The target is UPF0102 protein AUJ75_00575, from bacteria.

Target sequence: MHNTGKGRFGEAVAVRFLKKRGYSILNKNYRCRFGEMDIIAREGATLCFIEVKFRYDTRYGLPEESITPKKIFRLYKIADYYLSYNGLADISCRFDVVSIMKNEKGLLDIKVIKEAF

Starting nanobody, numbered sequentially along the chain: QVQLQESGGGLVQAGGSLRLTCALSERLSDSYTMGWFRQPPGKEREFVASLVLRFEYPHYTDSVKGRFTISRDNAENTLYLQMNSLKTEDTAVYYCAAKRGAGALEPEDVDYWGQGTQVTVSS

Co-folded model of the target and the binder:
């Protein structure tokens, strides 16, 4: 039923981090016919569609991976479906990334990249 | 029936600029994706740029990145393609296109096509 790997751990870390930063979590693992959105949250008046990226970092300073255009279009389809289904056509929206790197010592470096795509 | 009418094409020297305009006969909702295709002489129609209206997300083919900018007028019914640093290989008939829904703009998914406007870039 559930994926117990790195994705669930990364999502849980991201949710905790976002809550401390004033986000209100609306959905986790939102699914529709176009796929899955990791986190949907609100920051003030803005509805945020959030992708979580989790990586092991064996050396400091590894560059962040860009999300491919194909995935961006899929995420836009999911967001468009969410907005239509919930009647939210006039709401301010944003797409964010939570980047989580775990180094060899087990320490987490967490960033929110607002308006990442 | 929505009609798309391109304008702003013409003859321009390499290195020059041109602004294409696509006028819509009626407003399309923000749920549409709009864009531009082109057909170079003797070649198949190819993707140039798209704009997912709801999210204001532009996407470009690699050969035009940094030179072309897609945008729309917030007052509504007009899509633009600003074409800078033009090259002779940009010579083509340019077509405005629109499809329902957010997503990639593929020719088979296009709901409305314009009639085309000729762009000729001379050396």
């Amino acid at each position: 039923m559930h994926n117990t790997g790195k994705g669930r751990f990364g999502e849980a870390v991201a949710v905790r981090f976002l809550k401390k930063r004033g986000y209100s979590i609306l959905n986790k693992n939102y699914r529709c016919r176009f796929g899955e959105m990791d986190i949907i949250a609100r920051e003030g008046a803005t509805l945020c569609f959030i992708e979580v990226k989790f990586r092991y970092d064996t050396r400091y300073g590894l560059p962040e991976e860009s999300i491919t255009p194909k995935k961006i279009f899929r995420l836009y389809k999911i967001a468009d479906y969410y907005l239509s289904y919930n009647g939210l056509a006039d709401i301010s929206c944003r797409f964010d990334v939570v980047s989580i790197m775990k180094n060899e010592k087990g320490l987490l470096d967490i960033k929110v990249i607002k308006e990442a795509f | 029936q929505v009609q798309l009418q391109e304008s702003g094409g013409g003859l321009v020297q390499a290195g020059g600029s041109l602004r294409l305009t696509c006028a819509l006969s009626e407003r399309l909702s923000d749920s549409y994706t709009m864009g531009w295709f082109r057909q170079p002489p003797g070649k198949e129609r190819e993707f140039v740029a798209s704009l997912v209206l709801r999210f204001e997300y532009p996407h470009y083919t690699d050969s035009v990145k940094g030179r072309f900018t897609i945008s729309r007028d917030n007052a509504e019914n007009t899509l633009y393609l600003q074409m800078n640093s033009l090259k002779t290989e940009d010579t083509a008939v340019y077509y405005c296109a629109a499809k329902r829904g957010a997503g990639a703009l593929e020719p088979e998914d296009v709901d409305y096509w314009g009639q085309g406007t000729q762009v000729t870039v001379s050396s």

Every structure and outcome here comes from computer prediction, not from an experiment.

Problem. Does the starting nanobody gain from changing arginine 54 to tyrosine, tyrosine 57 to isoleucine and histidine 59 to phenylalanine, all in CDR2?

Solution. The design comes out far behind in the prediction and cannot be placed reliably. Originally, Arg54 forms a salt bridge with target Asp80, Tyr57 lies against target Ile72, Phe73 and Tyr76, and His59 meets target Pro69 and Phe73. Losing the charge pair or Tyr57's broad ring could each be costly.

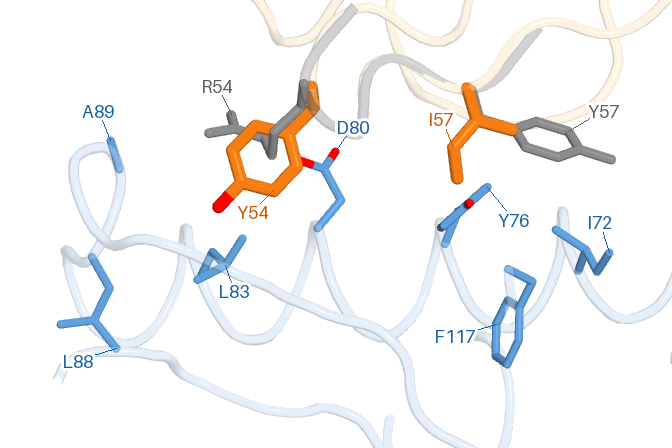
Arginine 54 to tyrosine and tyrosine 57 to isoleucine, overlaid on the earlier pose near target Asp80 and Tyr76, with old side chains gray, new ones orange and target residues blue. In every panel, a dashed line is a polar contact in that particular model; the description keeps to bonds found in a majority of the models.

Problem. What follows from methionine 34 to leucine in CDR1, with alanine 102 to serine and alanine 104 to glycine in CDR3?

Solution. The prediction puts this design far behind, with its pose uncertain. Met34 has no stable target contact, whereas Ala102 rests on target Tyr76 and Asp80, and Ala104 on target Phe73. Glycine removes that last methyl group and may loosen the loop, though its effect is not isolated.

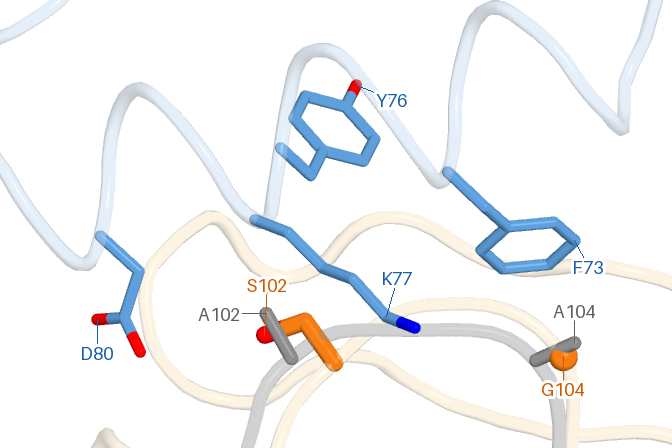
Alanine 102 to serine and alanine 104 to glycine, overlaid on the earlier pose beside target Phe73, Tyr76 and Asp80.

Problem. How do serine 50 to threonine and phenylalanine 55 to tyrosine fare in CDR2?

Solution. They fall far behind, without a dependable pose. Ser50 only grazes target Phe73, but Phe55 nestles among target Tyr76, Ala79, Leu83 and Phe95. Such a hydrophobic site may lack room or a partner for a hydroxyl, though threonine could also contribute.

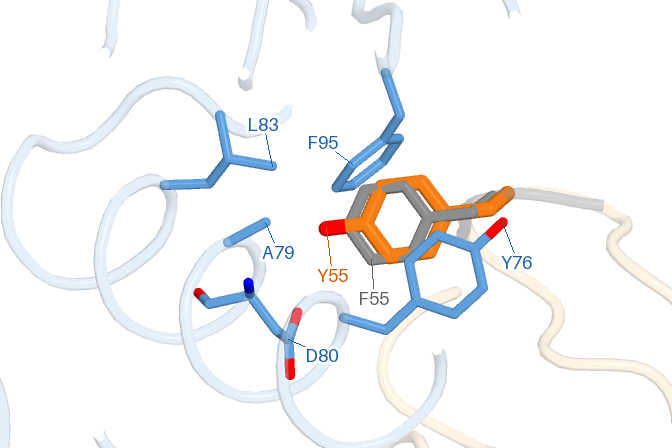
Phenylalanine 55 to tyrosine, overlaid on the earlier pose among target Tyr76, Ala79, Leu83 and Phe95.

Problem. What happens with glutamate 56 to arginine in CDR2, plus alanine 102 to serine and alanine 104 to proline?

Solution. The design comes out about level, so the starting nanobody remains the current lead. Ser102 keeps the contact with target Tyr76 and hydrogen-bonds to target Asp80. Pro104 meets target Phe73 as alanine did, and position 56 still lacks a steady partner. Val52 gains target Tyr76, while target Leu83 passes from Phe55 to Arg54. The new hydrogen bonds bring no clear net gain.

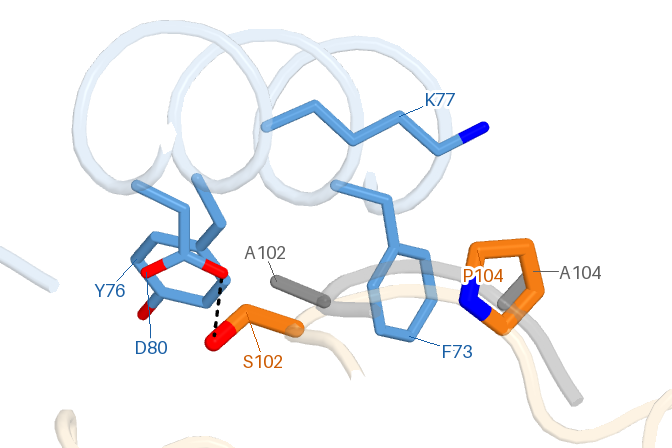
Alanine 102 to serine and alanine 104 to proline, with target Phe73, Tyr76 and Asp80.

Problem. Where do valine 52 to threonine, phenylalanine 55 to isoleucine and histidine 59 to glutamate leave the nanobody?

Solution. It lands far behind in the prediction, with no trustworthy placement. Val52 and His59 both lean on target Phe73, so their replacements bring a hydroxyl and a negative charge toward a nonpolar ring. Isoleucine may also fill Phe55's site poorly. Any of these could be responsible.

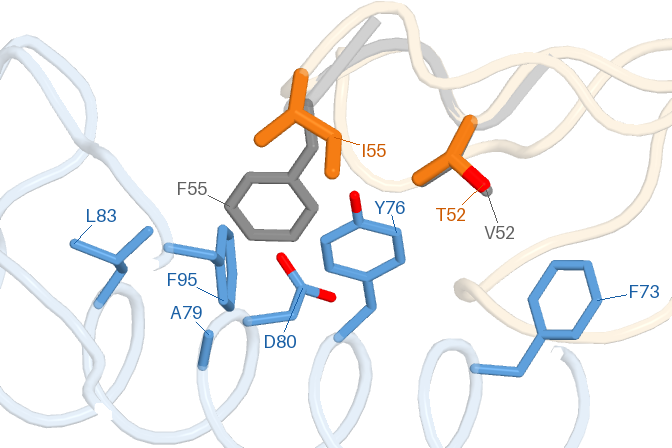
Phenylalanine 55 to isoleucine and valine 52 to threonine, overlaid on the earlier pose near target Phe73, Tyr76 and Phe95.

Problem. What does aspartate 30 to phenylalanine, in CDR1, do alone?

Solution. The prediction is essentially a tie, and the replacement is not kept. Asp30 has no lasting contact, and Phe30 merely brushes target Ala89, probably burying too little surface to matter. Val52 again picks up target Tyr76, and Arg54 target Leu83.

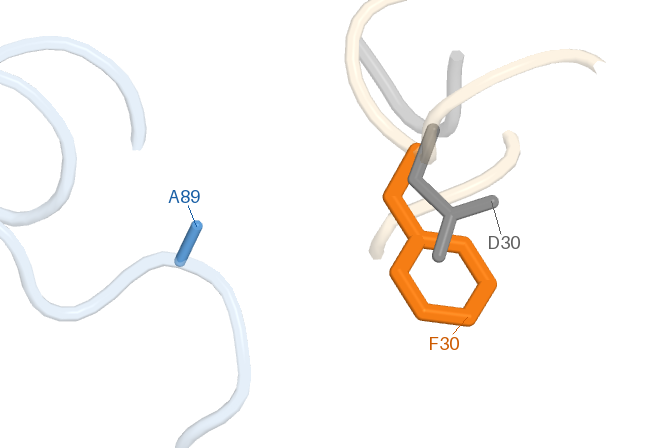
Aspartate 30 to phenylalanine beside target Ala89.

Problem. How does CDR3 respond to alanine 104 to tyrosine and proline 107 to alanine?

Solution. This design comes out behind, its pose unresolved. Tyrosine may fit awkwardly where Ala104 meets target Phe73. Pro107 makes no steady target contact, but its ring could help shape the loop.

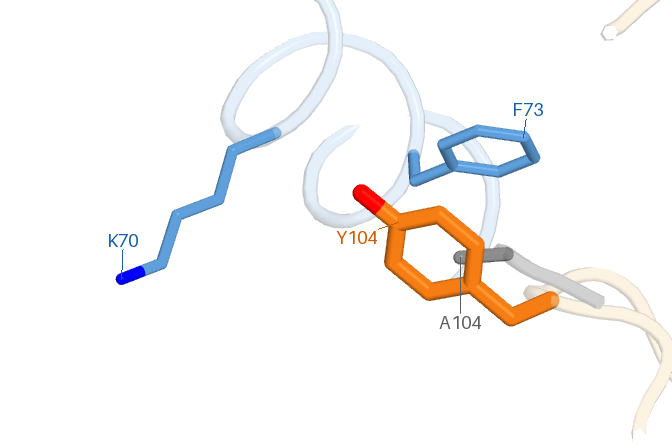
Alanine 104 to tyrosine near target Lys70 and Phe73.

Problem. What comes of combining phenylalanine 55 to tyrosine, glycine 103 to asparagine and alanine 104 to proline?

Solution. The combination trails far behind and has no reliable pose. Pro104 was tolerated earlier, so suspicion falls on the others. Tyr55 again brings a hydroxyl to a hydrophobic site, and asparagine adds bulk where Gly103 skims target Phe73 and Lys77.

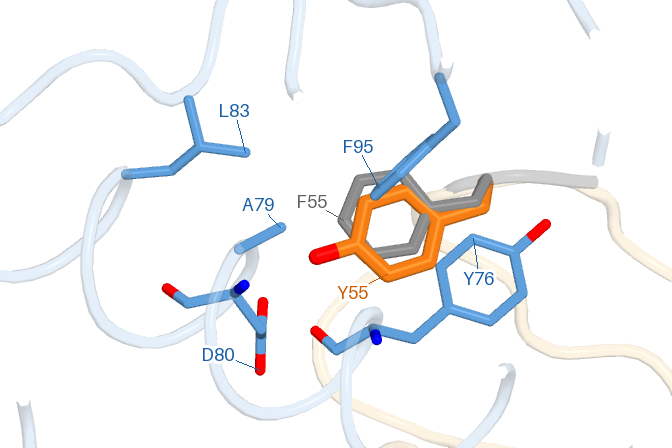
Phenylalanine 55 to tyrosine, overlaid on the earlier pose near target Tyr76, Leu83 and Phe95.

Problem. What is the effect of arginine 54 to methionine by itself?

Solution. This single replacement drops the design far behind and leaves its placement uncertain. Methionine is long and flexible but uncharged, so it cannot reproduce the salt bridge to target Asp80. That pairing probably anchors CDR2.

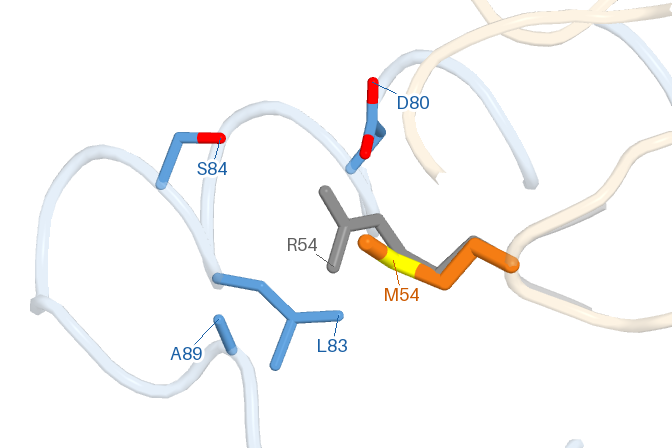
Arginine 54 to methionine, overlaid on the earlier pose near target Asp80 and Leu83.

Problem. How do arginine 54 to histidine and phenylalanine 55 to isoleucine compare with the current lead?

Solution. They finish far behind, again without a settled pose. Histidine is shorter than arginine and mostly neutral, making it an unlikely partner for target Asp80. Isoleucine simultaneously removes the ring lying against target Tyr76 and Phe95.

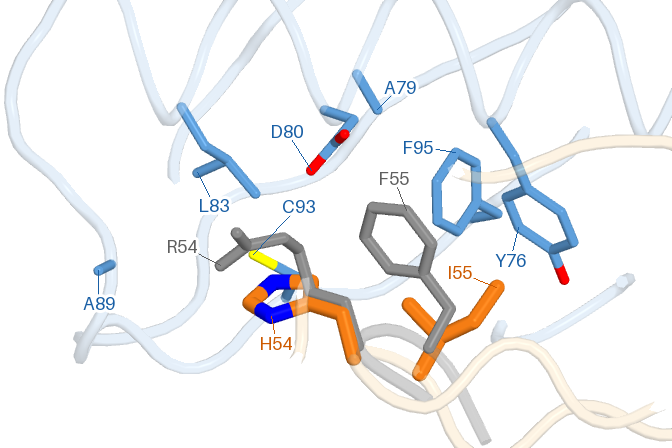
Phenylalanine 55 to isoleucine and arginine 54 to histidine, overlaid on the earlier pose near target Asp80 and Phe95.

Problem. What results from aspartate 30 to phenylalanine, glutamate 56 to arginine and alanine 102 to serine together?

Solution. The design comes out ahead in the prediction and becomes the current lead, carrying all three forward. The pose shifts, and two previously idle positions engage. Phe30 lies on target Ile91 and Ser92 and makes a backbone hydrogen bond with target Asp90. Arg56 forms a salt bridge with target Glu115, which glutamate would repel.

Ser102 adds hydrogen bonds to target Asp80 while retaining Tyr76. Arg54 bonds to the backbone of target Ile91 and takes over target Leu83 from Phe55, and Val52 reaches target Tyr76. Each replacement appeared earlier in a level design, so they may cooperate to support the shifted pose.

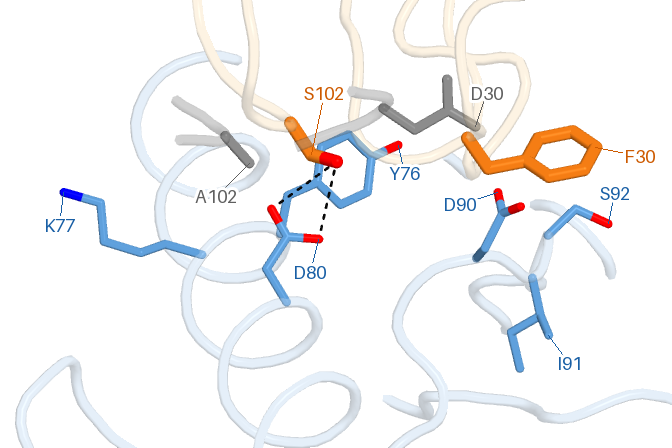
Alanine 102 to serine and aspartate 30 to phenylalanine, with target Asp80, Asp90, Ile91 and Ser92.

Problem. How does this lead take valine 52 to alanine, phenylalanine 55 to leucine and, in CDR3, glycine 101 to glutamate?

Solution. The prediction leaves it far behind, with no firm pose. In the lead, Phe55 sits among target Phe49, Tyr76, Ala79, Cys93, Arg94 and Phe95, and Val52 touches target Tyr76. Shrinking both may leave gaps. Glutamate also introduces negative charge where Gly101 grazes target Asp80, inviting repulsion.

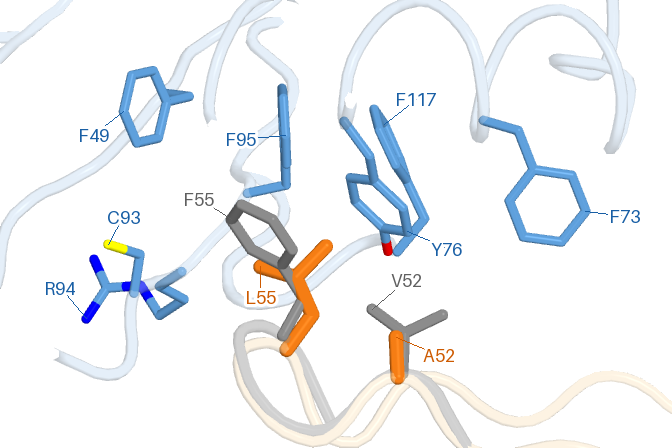
Phenylalanine 55 to leucine and valine 52 to alanine, overlaid on the earlier pose near target Phe49, Tyr76 and Phe95.

Problem. What does alanine 104 to valine do on its own?

Solution. It sends the design far behind, and the pose becomes unreliable. Extra hydrophobic surface might seem suited to target Phe73, but valine branches close to the backbone and may crowd the contact or distort CDR3.

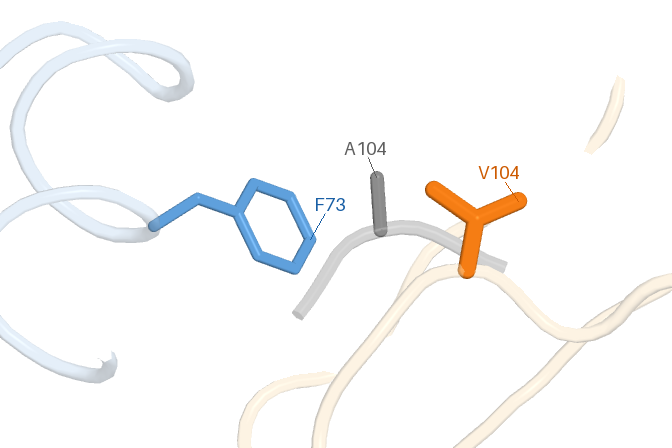
Alanine 104 to valine beside target Phe73.

Problem. What about serine 31 to valine in CDR1, with tyrosine 57 to histidine and glycine 101 to leucine?

Solution. Far behind is where this design ends up, its placement in doubt. Tyr57 spans target Ile72, Phe73, Tyr76 and Phe117, which a smaller, more polar ring may cover poorly. Ser31 and Gly101 lightly touch target Ala89 and Asp80, respectively, so added bulk there could also interfere.

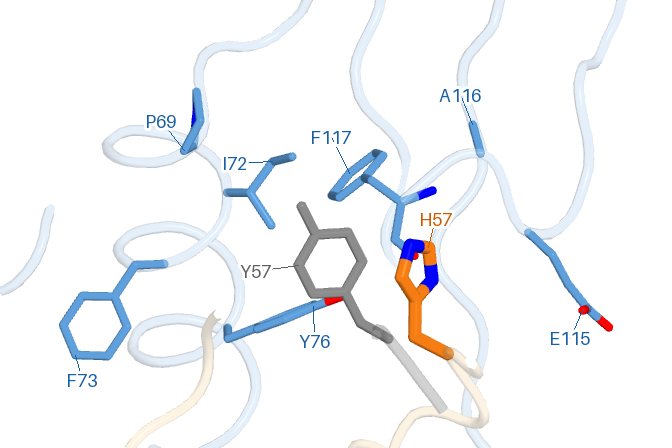
Tyrosine 57 to histidine among target Ile72, Phe73, Tyr76 and Phe117.

Problem. How does alanine 104 to proline fare alone in the current lead?

Solution. It comes out ahead and is kept. Pro104 rests on target Phe73 just as alanine did, while Arg56 gains a hydrogen bond to the backbone of target Cys93. Since similarly sized valine fell behind, proline's ring may help by holding CDR3 in a suitable shape. Its earlier level showing, with different companions, suggests that context matters.

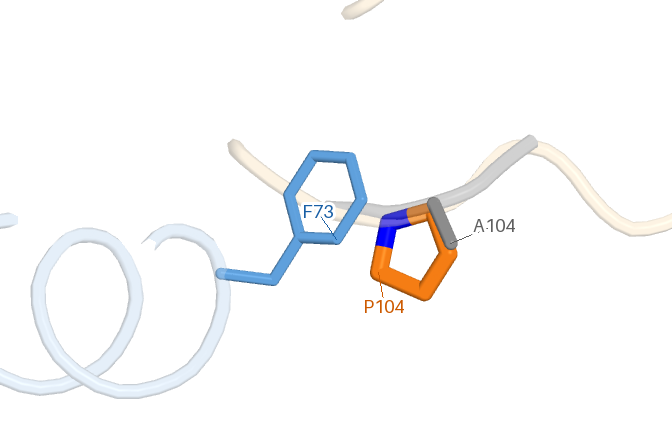
Alanine 104 to proline beside target Phe73.

Problem. What follows from serine 50 to leucine in CDR2 and lysine 99 to alanine in CDR3?

Solution. The pair moves ahead in the prediction, and both are kept. Ser50 has no steady contact in the shifted pose, whereas Leu50 reaches target Phe73, a natural match for its nonpolar side chain. Phe30 also settles against target Asp90. Position 99 has no steady target contact before or after, but an indirect contribution cannot be excluded.

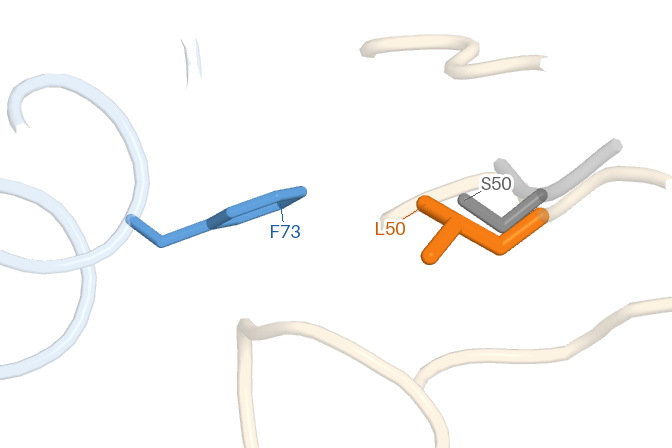
Serine 50 to leucine beside target Phe73.

This last design is the best overall, far ahead of the start and with a confidently predicted interface. It carries Phe30, Leu50, Arg56, Ala99, Ser102 and Pro104.

Final sequence: QVQLQESGGGLVQAGGSLRLTCALSERLSFSYTMGWFRQPPGKEREFVALLVLRFRYPHYTDSVKGRFTISRDNAENTLYLQMNSLKTEDTAVYYCAAARGSGPLEPEDVDYWGQGTQVTVSS

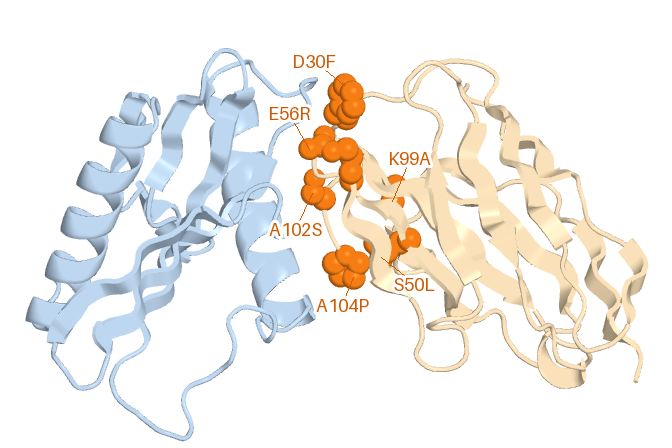
The whole final complex, with the target pale blue, the binder pale orange and side chains that differ from the start as orange spheres.

The predictions favor a binder that covers the target's aromatic helix face and reaches the adjoining loop and strand. In CDR2, they favor phenylalanine at 55 between helix and strands, tyrosine at 57 across target Ile72, Phe73, Tyr76 and Phe117, and valine at 52 on target Tyr76. Binder Leu50, His59 and Pro104 surround target Phe73.

Acidic target residues are best met by positive charges or hydrogen-bond donors: binder Arg54 and Ser102 at Asp80, Arg56 at Glu115, and the unchanged Arg27 at Asp90. Binder Phe30 extends the packing to target Ile91 and Ser92, though it brings no gain alone.

The clearest things to avoid are losing arginine at 54 and placing valine at 104. The predictions also disfavor replacing Phe55 or Tyr57 and enlarging Gly101 or Gly103, although those changes appear only in combinations.